Scientist: A glutamine on a loop of Borreliella burgdorferi large ribosomal subunit protein bL17 touches both chains of our starting antibody Fv.

The target is: MKTKLGFNRLSRKSSHRRALLKNMVISFFKHEKISSTKTKLFEVKRFAERLITRAKVDTVHNRRELSKFIHDKHILNKLFTKISPVFRQRSGGYTRMIKLGKRYGDAAEMAILELVEKPLKVE

The starting antibody is: VH: QITLKESGPTLVKPTQTLTLTCTFSGFSLSTSLVGVSWIRQPPGKALEWLALIRSDDNKSNNPSLKSRLTVTKDTSKNQVVLTMTNMDPVDTATYYCARRGPRFSLDYWGQGTLVTVSS VL: DIQMTQSPSSLSTSVGDRVTITCRASQGIYLFLAWYQQKPGKAPKLLIYEISKLQSGVASRFSGSGSGTDFTFTISSLQPEDVATYFCQQAYELPYTFGQGTKLEIK

Backbone model:
């Protein structure tokens, strides 16, 4: 696999992987951190940071475009109004990965992905 | 308890380079939620933000001062250093370092140091 | 850059009076608004962050309110030790910018 994510050659399963990725990203924005295998978190990190950058401009057009990826309206609103504003002062580097070592049962390399700034409080 | 203190020369001549050191305690720049900012205040005038350096080495300078500013840190010494080139009498001000807290406010300030730029 | 316009520039009033200072941002700044107190010869002191939240150790007579671009700082009952200059500041985007200040004096 020579792709950046190693998955372009599995196109018949790409809709399953896109659905998994979307759900992980929604969970990440909801909980502001997520624990998973390091490989999955690299995908989540790349995608989440792209979404944060696009959400810096809060317009009807951008909300409509990003709703194609974030189908939960409450999480979409959180992205635009609570998460993205704390990253206005950065042009990238919105997340960090904390390595946890191998999980006992399956030996998968585990990590935590988290936001490097605390989002605004939800009232 | 969180403290910050500015140190460096109090008198510089025009065209010289100013180097100020902020020494702080009670927090570390090894965490990702805080930073150190430099702010100045000319006598009787408003505060002007100069620079910010964060725990992850993300740096920003006030664009109105172009490339005159350099900010660096030494996390092992709890120090941040501001360098400002080509000083001019209009740069006469009290210079502060302050912690930029996790809520983006400047929550703890040093006492400040007056820097006079004069022949 | 986001401009912060503060009014009034100075204010003289009596102990026990209610003091109100306003601050307007040139664009929306969400919750990224702080208020500082500065006494002569001293560094600024953070009083209020995120529009309305009191910094630890700050007296409850200080309060803040507002949204969008329009913000208000209030001292409910002026005390003699409140003689100072007060500044608003936006922390939404760089460069951080401050209001010009309001000099508060007692009659």
């Amino acid at each position: 696999m020579k792709t950046k994510l190693g998955f372009n050659r599995l196109s018949r399963k790409s809709s399953h992987r896109r659905a998994l990725l979307k759900n992980m990203v929604i969970s990440f924005f909801k909980h502001e951190k997520i624990s998973s295998t390091k490989t999955k978190l690299f995908e989540v990190k790349r995608f989440a940071e792209r979404l944060i950058t696009r959400a810096k401009v809060d317009t009807v057009h951008n909300r409509r475009e990003l709703s194609k990826f974030i189908h939960d309206k409450h999480i979409l609103n959180k992205l635009f109004t609570k998460i993205s504003p704390v990253f206005r002062q950065r042009s990238g580097g919105y997340t960090r990965m904390i390595k946890l070592g191998k999980r006992y049962g399956d030996a998968a390399e585990m990590a935590i992905l988290e936001l490097v700034e605390k989002p605004l409080k939800v009232e | 308890q969180i403290t910050l203190k500015e140190s460096g020369p109090t008198l510089v001549k025009p065209t010289q380079t100013l180097t100020l050191t902020c020494t702080f305690s009670g927090f570390s720049l090894s965490t990702s939620l805080v930073g150190v900012s430099w702010i100045r205040q000319p006598p009787g005038k408003a505060l002007e933000w100069l620079a910010l350096i964060r725990s992850d080495d993300n740096k920003s300078n006030n664009p109105s001062l172009k490339s005159r500013l350099t900010v660096t840190k030494d996390t092992s010494k709890n120090q941040v250093v501001l360098t400002m080139t080509n000083m001019d009498p209009v740069d006469t001000a009290t210079y502060y370092c302050a912690r930029r807290g996790p809520r983006f406010s400047l929550d703890y300030w040093g006492q400040g140091t007056l820097v006079t730029v004069s022949s | 850059d986001i401009q912060m316009t503060q009014s009034p520039s100075s204010l003289s009033t009596s102990v026990g009076d209610r003091v109100t200072i306003t601050c307007r941002a040139s664009q929306g700044i969400y919750l990224f608004l702080a208020w500082y107190q500065q006494k002569p010869g001293k560094a600024p002191k953070l009083l209020i962050y995120e529009i309305s939240k009191l910094q630890s150790g700050v007296a409850s007579r200080f309060s803040g309110s507002g949204s969008g671009t329009d913000f208000t700082f209030t001292i409910s009952s002026l005390q003699p030790e409140d003689v100072a200059t007060y500044f608003c500041q936006q922390a939404y985007e760089l460069p951080y910018t401050f209001g010009q200040g309001t000099k508060l004096e007692i009659k």

How do they meet?

Colleague: These structures and outcomes are all predictions, with no binding measured. Numbering is sequential along each chain, and residues without a heavy-chain or light-chain label are the target's. That glutamine, Gln89, hydrogen-bonds to heavy-chain Arg54, light-chain Tyr96 and the backbone of light-chain Ala91 and Tyr92. Around it, Arg88, Arg90 and Glu117 form salt bridges with the antibody.

Scientist: What happens with light-chain Tyr30 to Ile plus light-chain Leu94 to Arg?

Colleague: That candidate ranks far worse, so the start remains the current lead. The tyrosine in CDR-L1 rests against Pro85, and the leucine in CDR-L3 against Gln89. With both replaced, the antibody has no reliable placement, and neither swap can be blamed alone.

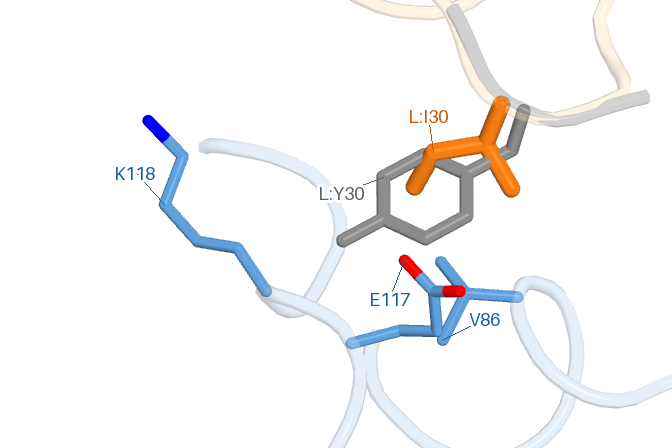
Light-chain Tyr30 to Ile, old binder overlaid on the new pose, with the old side chain gray, the new orange, and target Val86, Glu117 and Lys118 blue. Only one of the repeated predictions is pictured each time, with dashes for its possible hydrogen bonds; the discussion ignores those that don't recur across predictions.

Scientist: And light-chain Tyr30 to Gln?

Colleague: It ranks about level and is not kept. Glutamine still lies against Pro85, suggesting that this contact needs no aromatic ring. Elsewhere, contacts are both gained and lost.

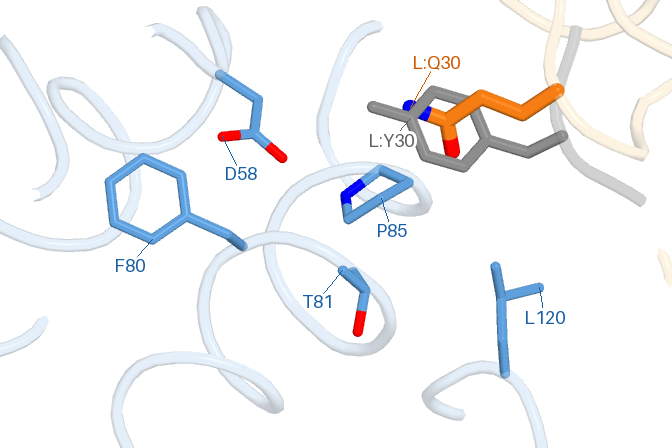
Light-chain Tyr30 to Gln, with target Thr81, Pro85 and Leu120.

Scientist: What about light-chain Tyr96 to His?

Colleague: It comes out ahead in the prediction and becomes the current lead. Either ring in this CDR-L3 position touches Gln89 and hydrogen-bonds to it, so the smaller one may simply fit more easily. Some hydrophobic contacts elsewhere go, but heavy-chain Arg103 gains hydrogen bonds to the backbone of Lys118 and Pro119, which may contribute.

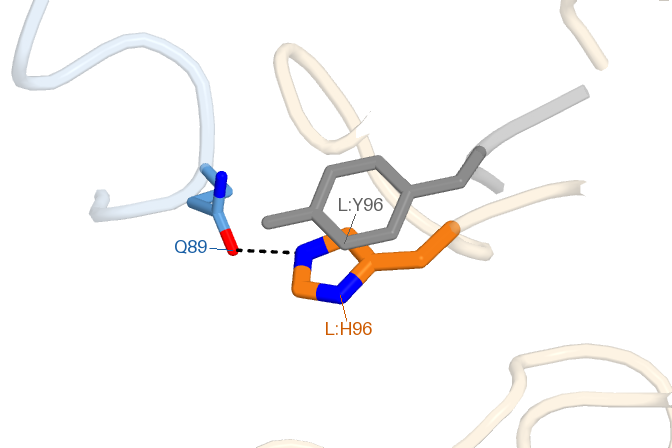
Light-chain Tyr96 to His, with target Gln89.

Scientist: How does heavy-chain Asn58 to Trp fare?

Colleague: Predicted affinity hardly moves, so asparagine stays. It touches Arg90 from CDR-H2, while the larger tryptophan also reaches Gln89, to no apparent benefit.

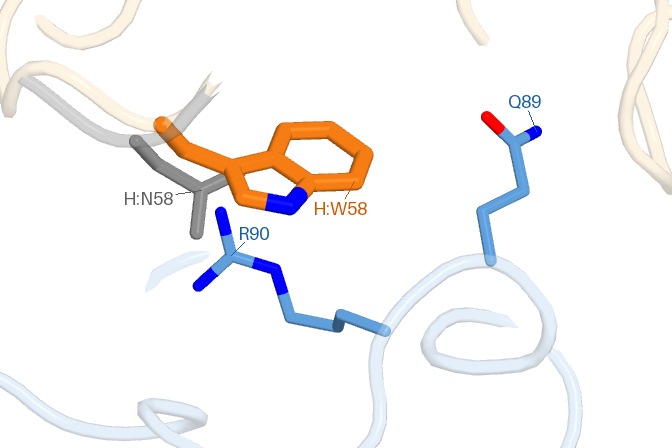
Heavy-chain Asn58 to Trp, with target Gln89 and Arg90.

Scientist: And light-chain Tyr30 to Ile by itself?

Colleague: It ranks worse and is dropped. In the current lead, tyrosine spans Pro85 and Leu120, whereas the shorter isoleucine reaches only Leu120. That loss may matter in this setting, though the contacts alone cannot establish it.

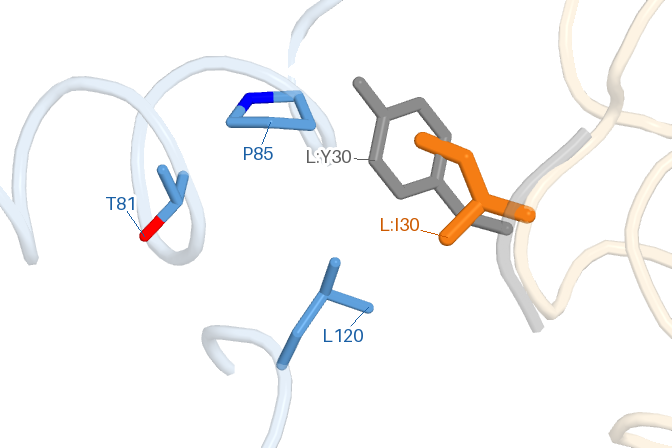
Light-chain Tyr30 to Ile, with target Thr81, Pro85 and Leu120.

Scientist: What does heavy-chain Phe104 to Tyr do?

Colleague: Predicted affinity rises, making this the current lead. The CDR-H3 phenylalanine lies against Gln89 and Glu117. Tyrosine keeps the Gln89 contact and hydrogen-bonds to Glu117. Its hydroxyl probably suits the carboxylate better than a bare ring does.

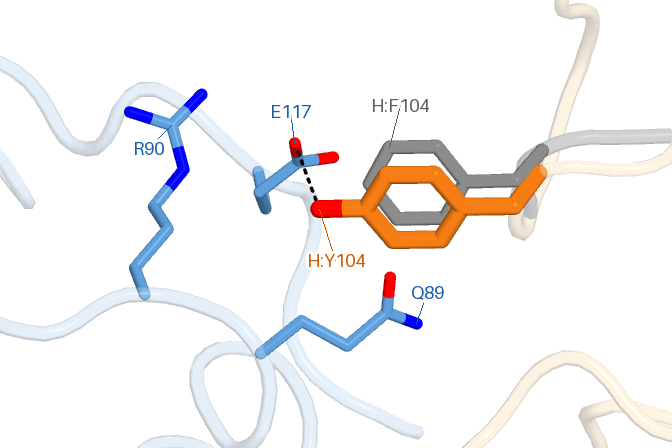
Heavy-chain Phe104 to Tyr, with target Gln89, Arg90 and Glu117.

Scientist: What about light-chain Tyr92 to Arg?

Colleague: It comes out far behind in the prediction and is set aside. This CDR-L3 tyrosine leans on Arg88 while its backbone bonds to Gln89. A positive charge might be repelled by Arg88, but the candidate has no dependable pose to confirm that.

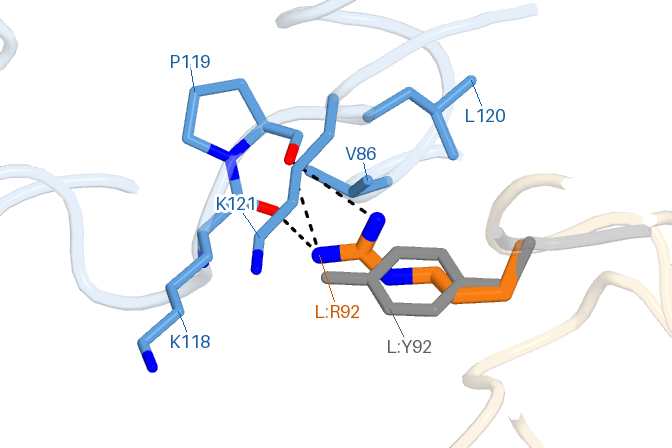
Light-chain Tyr92 to Arg, old binder overlaid on the new pose, with target Val86 and Lys118 through Lys121.

Scientist: And light-chain Tyr92 to Gln?

Colleague: That ranks worse, so tyrosine stays. Glutamine finds a hydrogen bond to the Pro85 backbone but gives up the Arg88 contact and the bond to Gln89, apparently a poor trade.

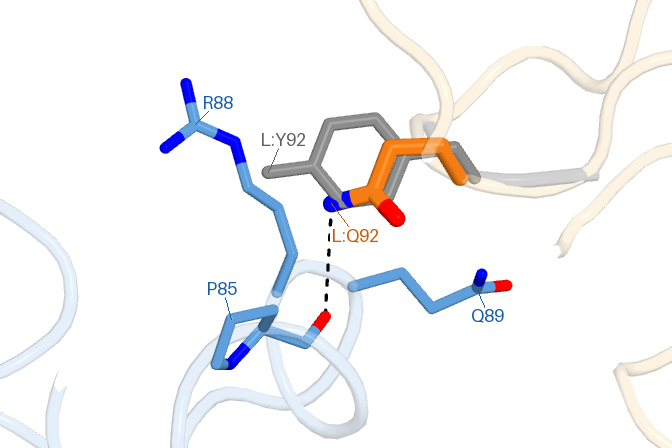
Light-chain Tyr92 to Gln, with target Pro85, Arg88 and Gln89.

Scientist: What if we return light-chain His96 to Tyr?

Colleague: Predicted affinity falls steeply, and histidine is retained. Its hold on Gln89 gives way to an uncertain placement of the whole antibody, although the start has tyrosine here too. Perhaps heavy-chain Tyr104, which also touches Gln89, now leaves less room, but that is an inference.

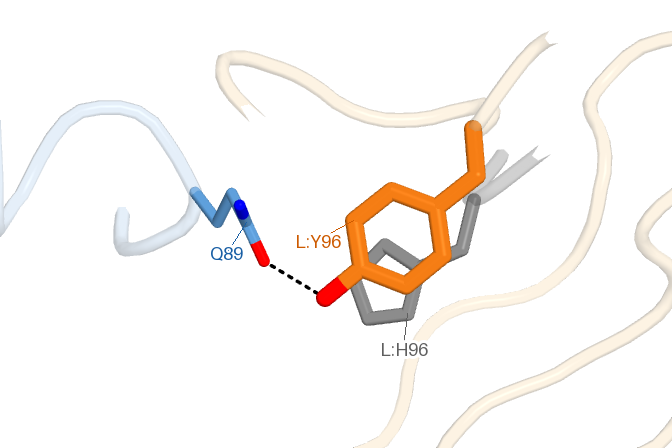
Light-chain His96 to Tyr, with target Gln89.

Scientist: How about heavy-chain Asp56 to Glu with light-chain Leu94 to Thr?

Colleague: The pair ranks far worse and is discarded. In the current lead, the CDR-H2 aspartate forms a salt bridge with Arg90 and the leucine touches Gln89. A longer acid or a smaller, more polar side chain could disturb these contacts, but the pose is too uncertain to tell.

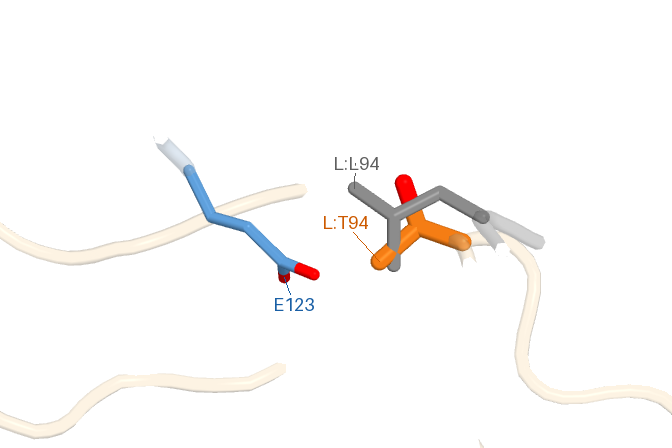
Light-chain Leu94 to Thr, old binder overlaid on the new pose, with target Glu123.

Scientist: And heavy-chain Leu33 to Ile with light-chain Leu94 to Ser?

Colleague: The ranking is about the same, and neither is adopted. Isoleucine in CDR-H1 preserves leucine's contact with Val116, while serine replaces packing against Gln89 with a hydrogen bond. In this pairing, at least, light-chain position 94 tolerates a small polar residue.

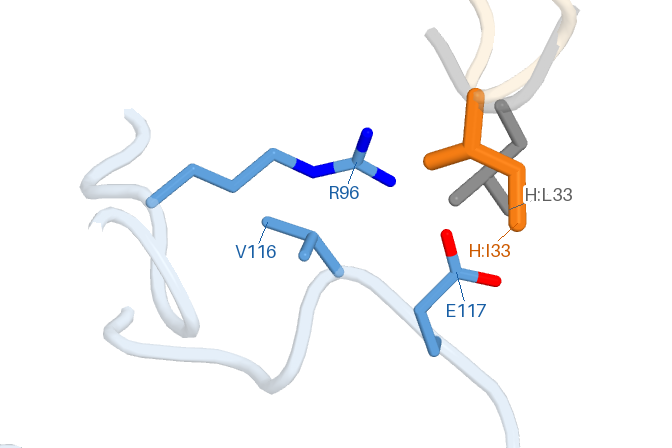
Heavy-chain Leu33 to Ile, with target Arg96, Val116 and Glu117.

Scientist: What does light-chain Tyr30 to Ile do in the current lead?

Colleague: This time it comes out roughly even, and tyrosine stays. Isoleucine again keeps Leu120 and loses Pro85, so those contacts do not explain the different outcome. New contacts from heavy-chain Ser32 to Arg96 and Val116 might compensate.

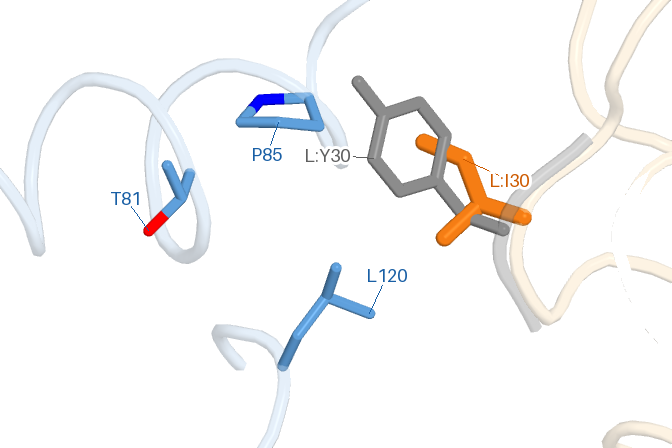
Light-chain Tyr30 to Ile, with target Thr81, Pro85 and Leu120.

Scientist: What about heavy-chain Arg54 to Val with light-chain Tyr30 to Trp?

Colleague: This candidate ranks better, and both swaps enter the current lead. The CDR-H2 arginine pairs with Glu117 but also presses against the like-charged Arg90, whereas valine makes no lasting contact. Tryptophan keeps Pro85 and Leu120 and extends to Thr81. Less repulsion, broader packing or both could be responsible, since the swaps come together.

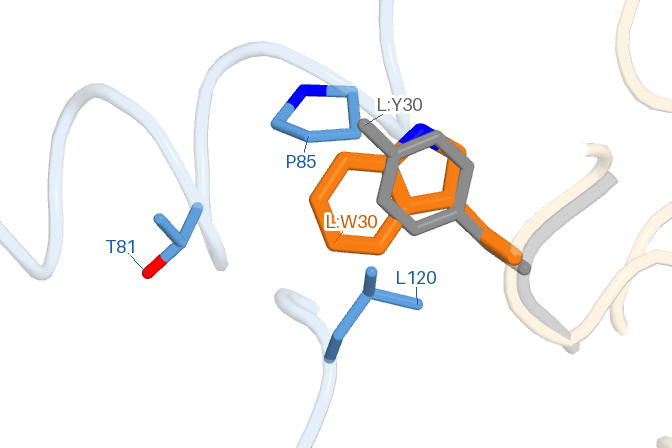
Light-chain Tyr30 to Trp, with target Thr81, Pro85 and Leu120.

Scientist: And heavy-chain Ser32 to Trp?

Colleague: Predicted affinity holds steady, so serine remains. It only grazes Arg96 from CDR-H1, while tryptophan settles against Arg96 and Val116. Light-chain Glu93 meanwhile loses its packing against Arg88, possibly offsetting any gain.

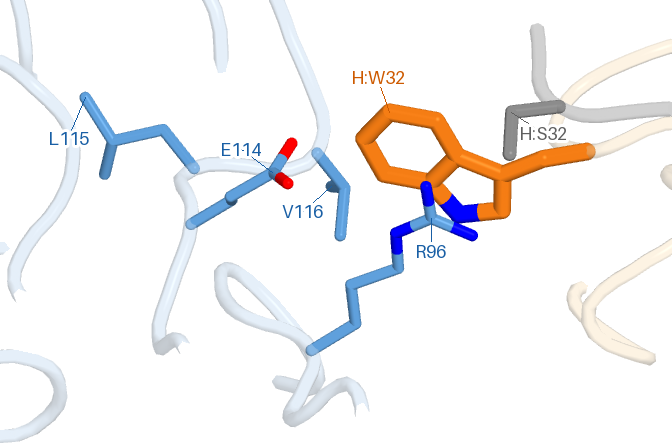
Heavy-chain Ser32 to Trp, with target Arg96 and Val116.

Scientist: How does light-chain Tyr92 to Met fare?

Colleague: It comes out behind in the prediction and is not kept. Methionine preserves the backbone bond to Gln89 but loses tyrosine's contacts with Pro85 and Arg88. The bond from heavy-chain Tyr104 to Glu117 also goes. Together with the arginine and glutamine candidates, this suggests that the ring against Arg88 matters.

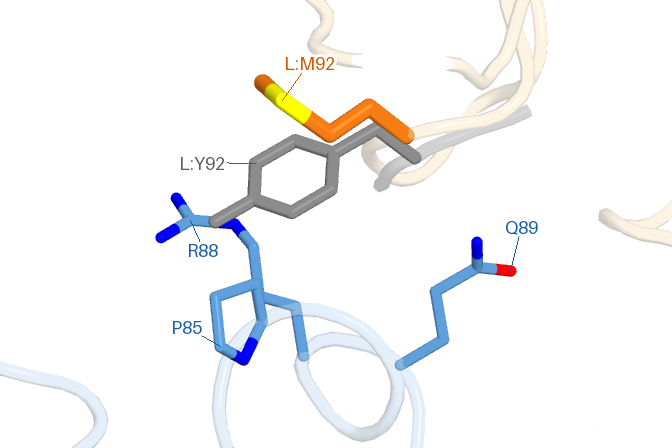
Light-chain Tyr92 to Met, with target Pro85, Arg88 and Gln89.

Scientist: And heavy-chain Asn58 to Lys with heavy-chain Arg103 to His?

Colleague: Predicted affinity falls sharply, leaving the current lead unchanged. The asparagine touches Arg90, where lysine could be repelled. The CDR-H3 arginine bonds to the backbone of Lys118 and Pro119, which histidine may be too short to reach. No trustworthy pose emerges, and the two effects cannot be separated.

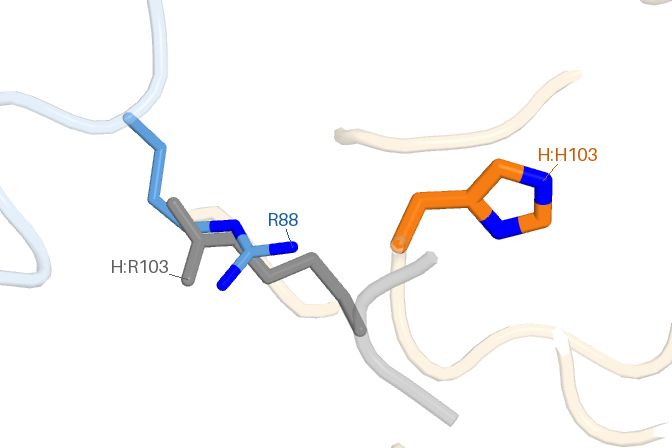
Heavy-chain Arg103 to His, old binder overlaid on the new pose, with target Arg88.

Scientist: Which design ranks best overall?

Colleague: The one combining heavy-chain Arg54 to Val and Phe104 to Tyr with light-chain Tyr30 to Trp and Tyr96 to His. It ranks far better than the start, and its interface is predicted with moderate confidence.

Its sequence is: VH: QITLKESGPTLVKPTQTLTLTCTFSGFSLSTSLVGVSWIRQPPGKALEWLALIVSDDNKSNNPSLKSRLTVTKDTSKNQVVLTMTNMDPVDTATYYCARRGPRYSLDYWGQGTLVTVSS VL: DIQMTQSPSSLSTSVGDRVTITCRASQGIWLFLAWYQQKPGKAPKLLIYEISKLQSGVASRFSGSGSGTDFTFTISSLQPEDVATYFCQQAYELPHTFGQGTKLEIK

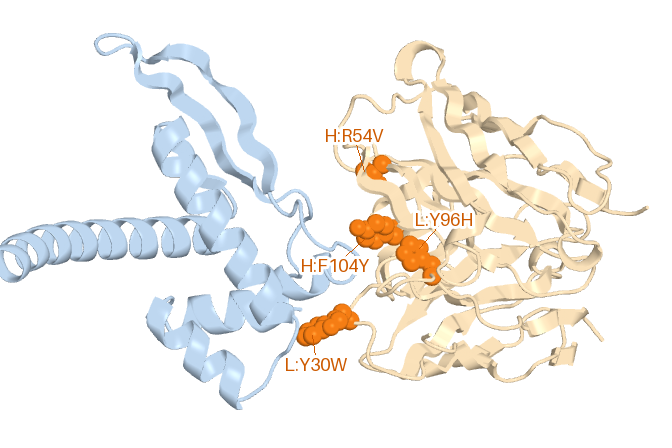
The whole final complex, target pale blue and binder pale orange, with side chains that differ from the start as orange spheres.

Scientist: So what does this target want from a binder?

Colleague: The predictions favor surrounding Gln89 with a compact hydrogen-bonding ring at light-chain 96, backbone bonds from light-chain 91 and 92, and a tyrosine at heavy-chain 104 that also bonds to Glu117. They favor tyrosine at light-chain 92, against Arg88. A broad ring at light-chain 30, over Thr81, Pro85 and Leu120, is favored jointly with a small neutral residue at heavy-chain 54.

The best model also keeps salt bridges from heavy-chain Asp56 to Arg90, heavy-chain Arg100 to Glu117 and light-chain Glu93 to Arg88, plus the bonds from heavy-chain Arg103 to the target backbone, though none is tested alone. Extra bulk at heavy-chain 32 or 58 brings no predicted gain. The predictions argue against removing the ring at light-chain 92, restoring tyrosine at light-chain 96 and, more tentatively, placing positive charge beside Arg88 or Arg90.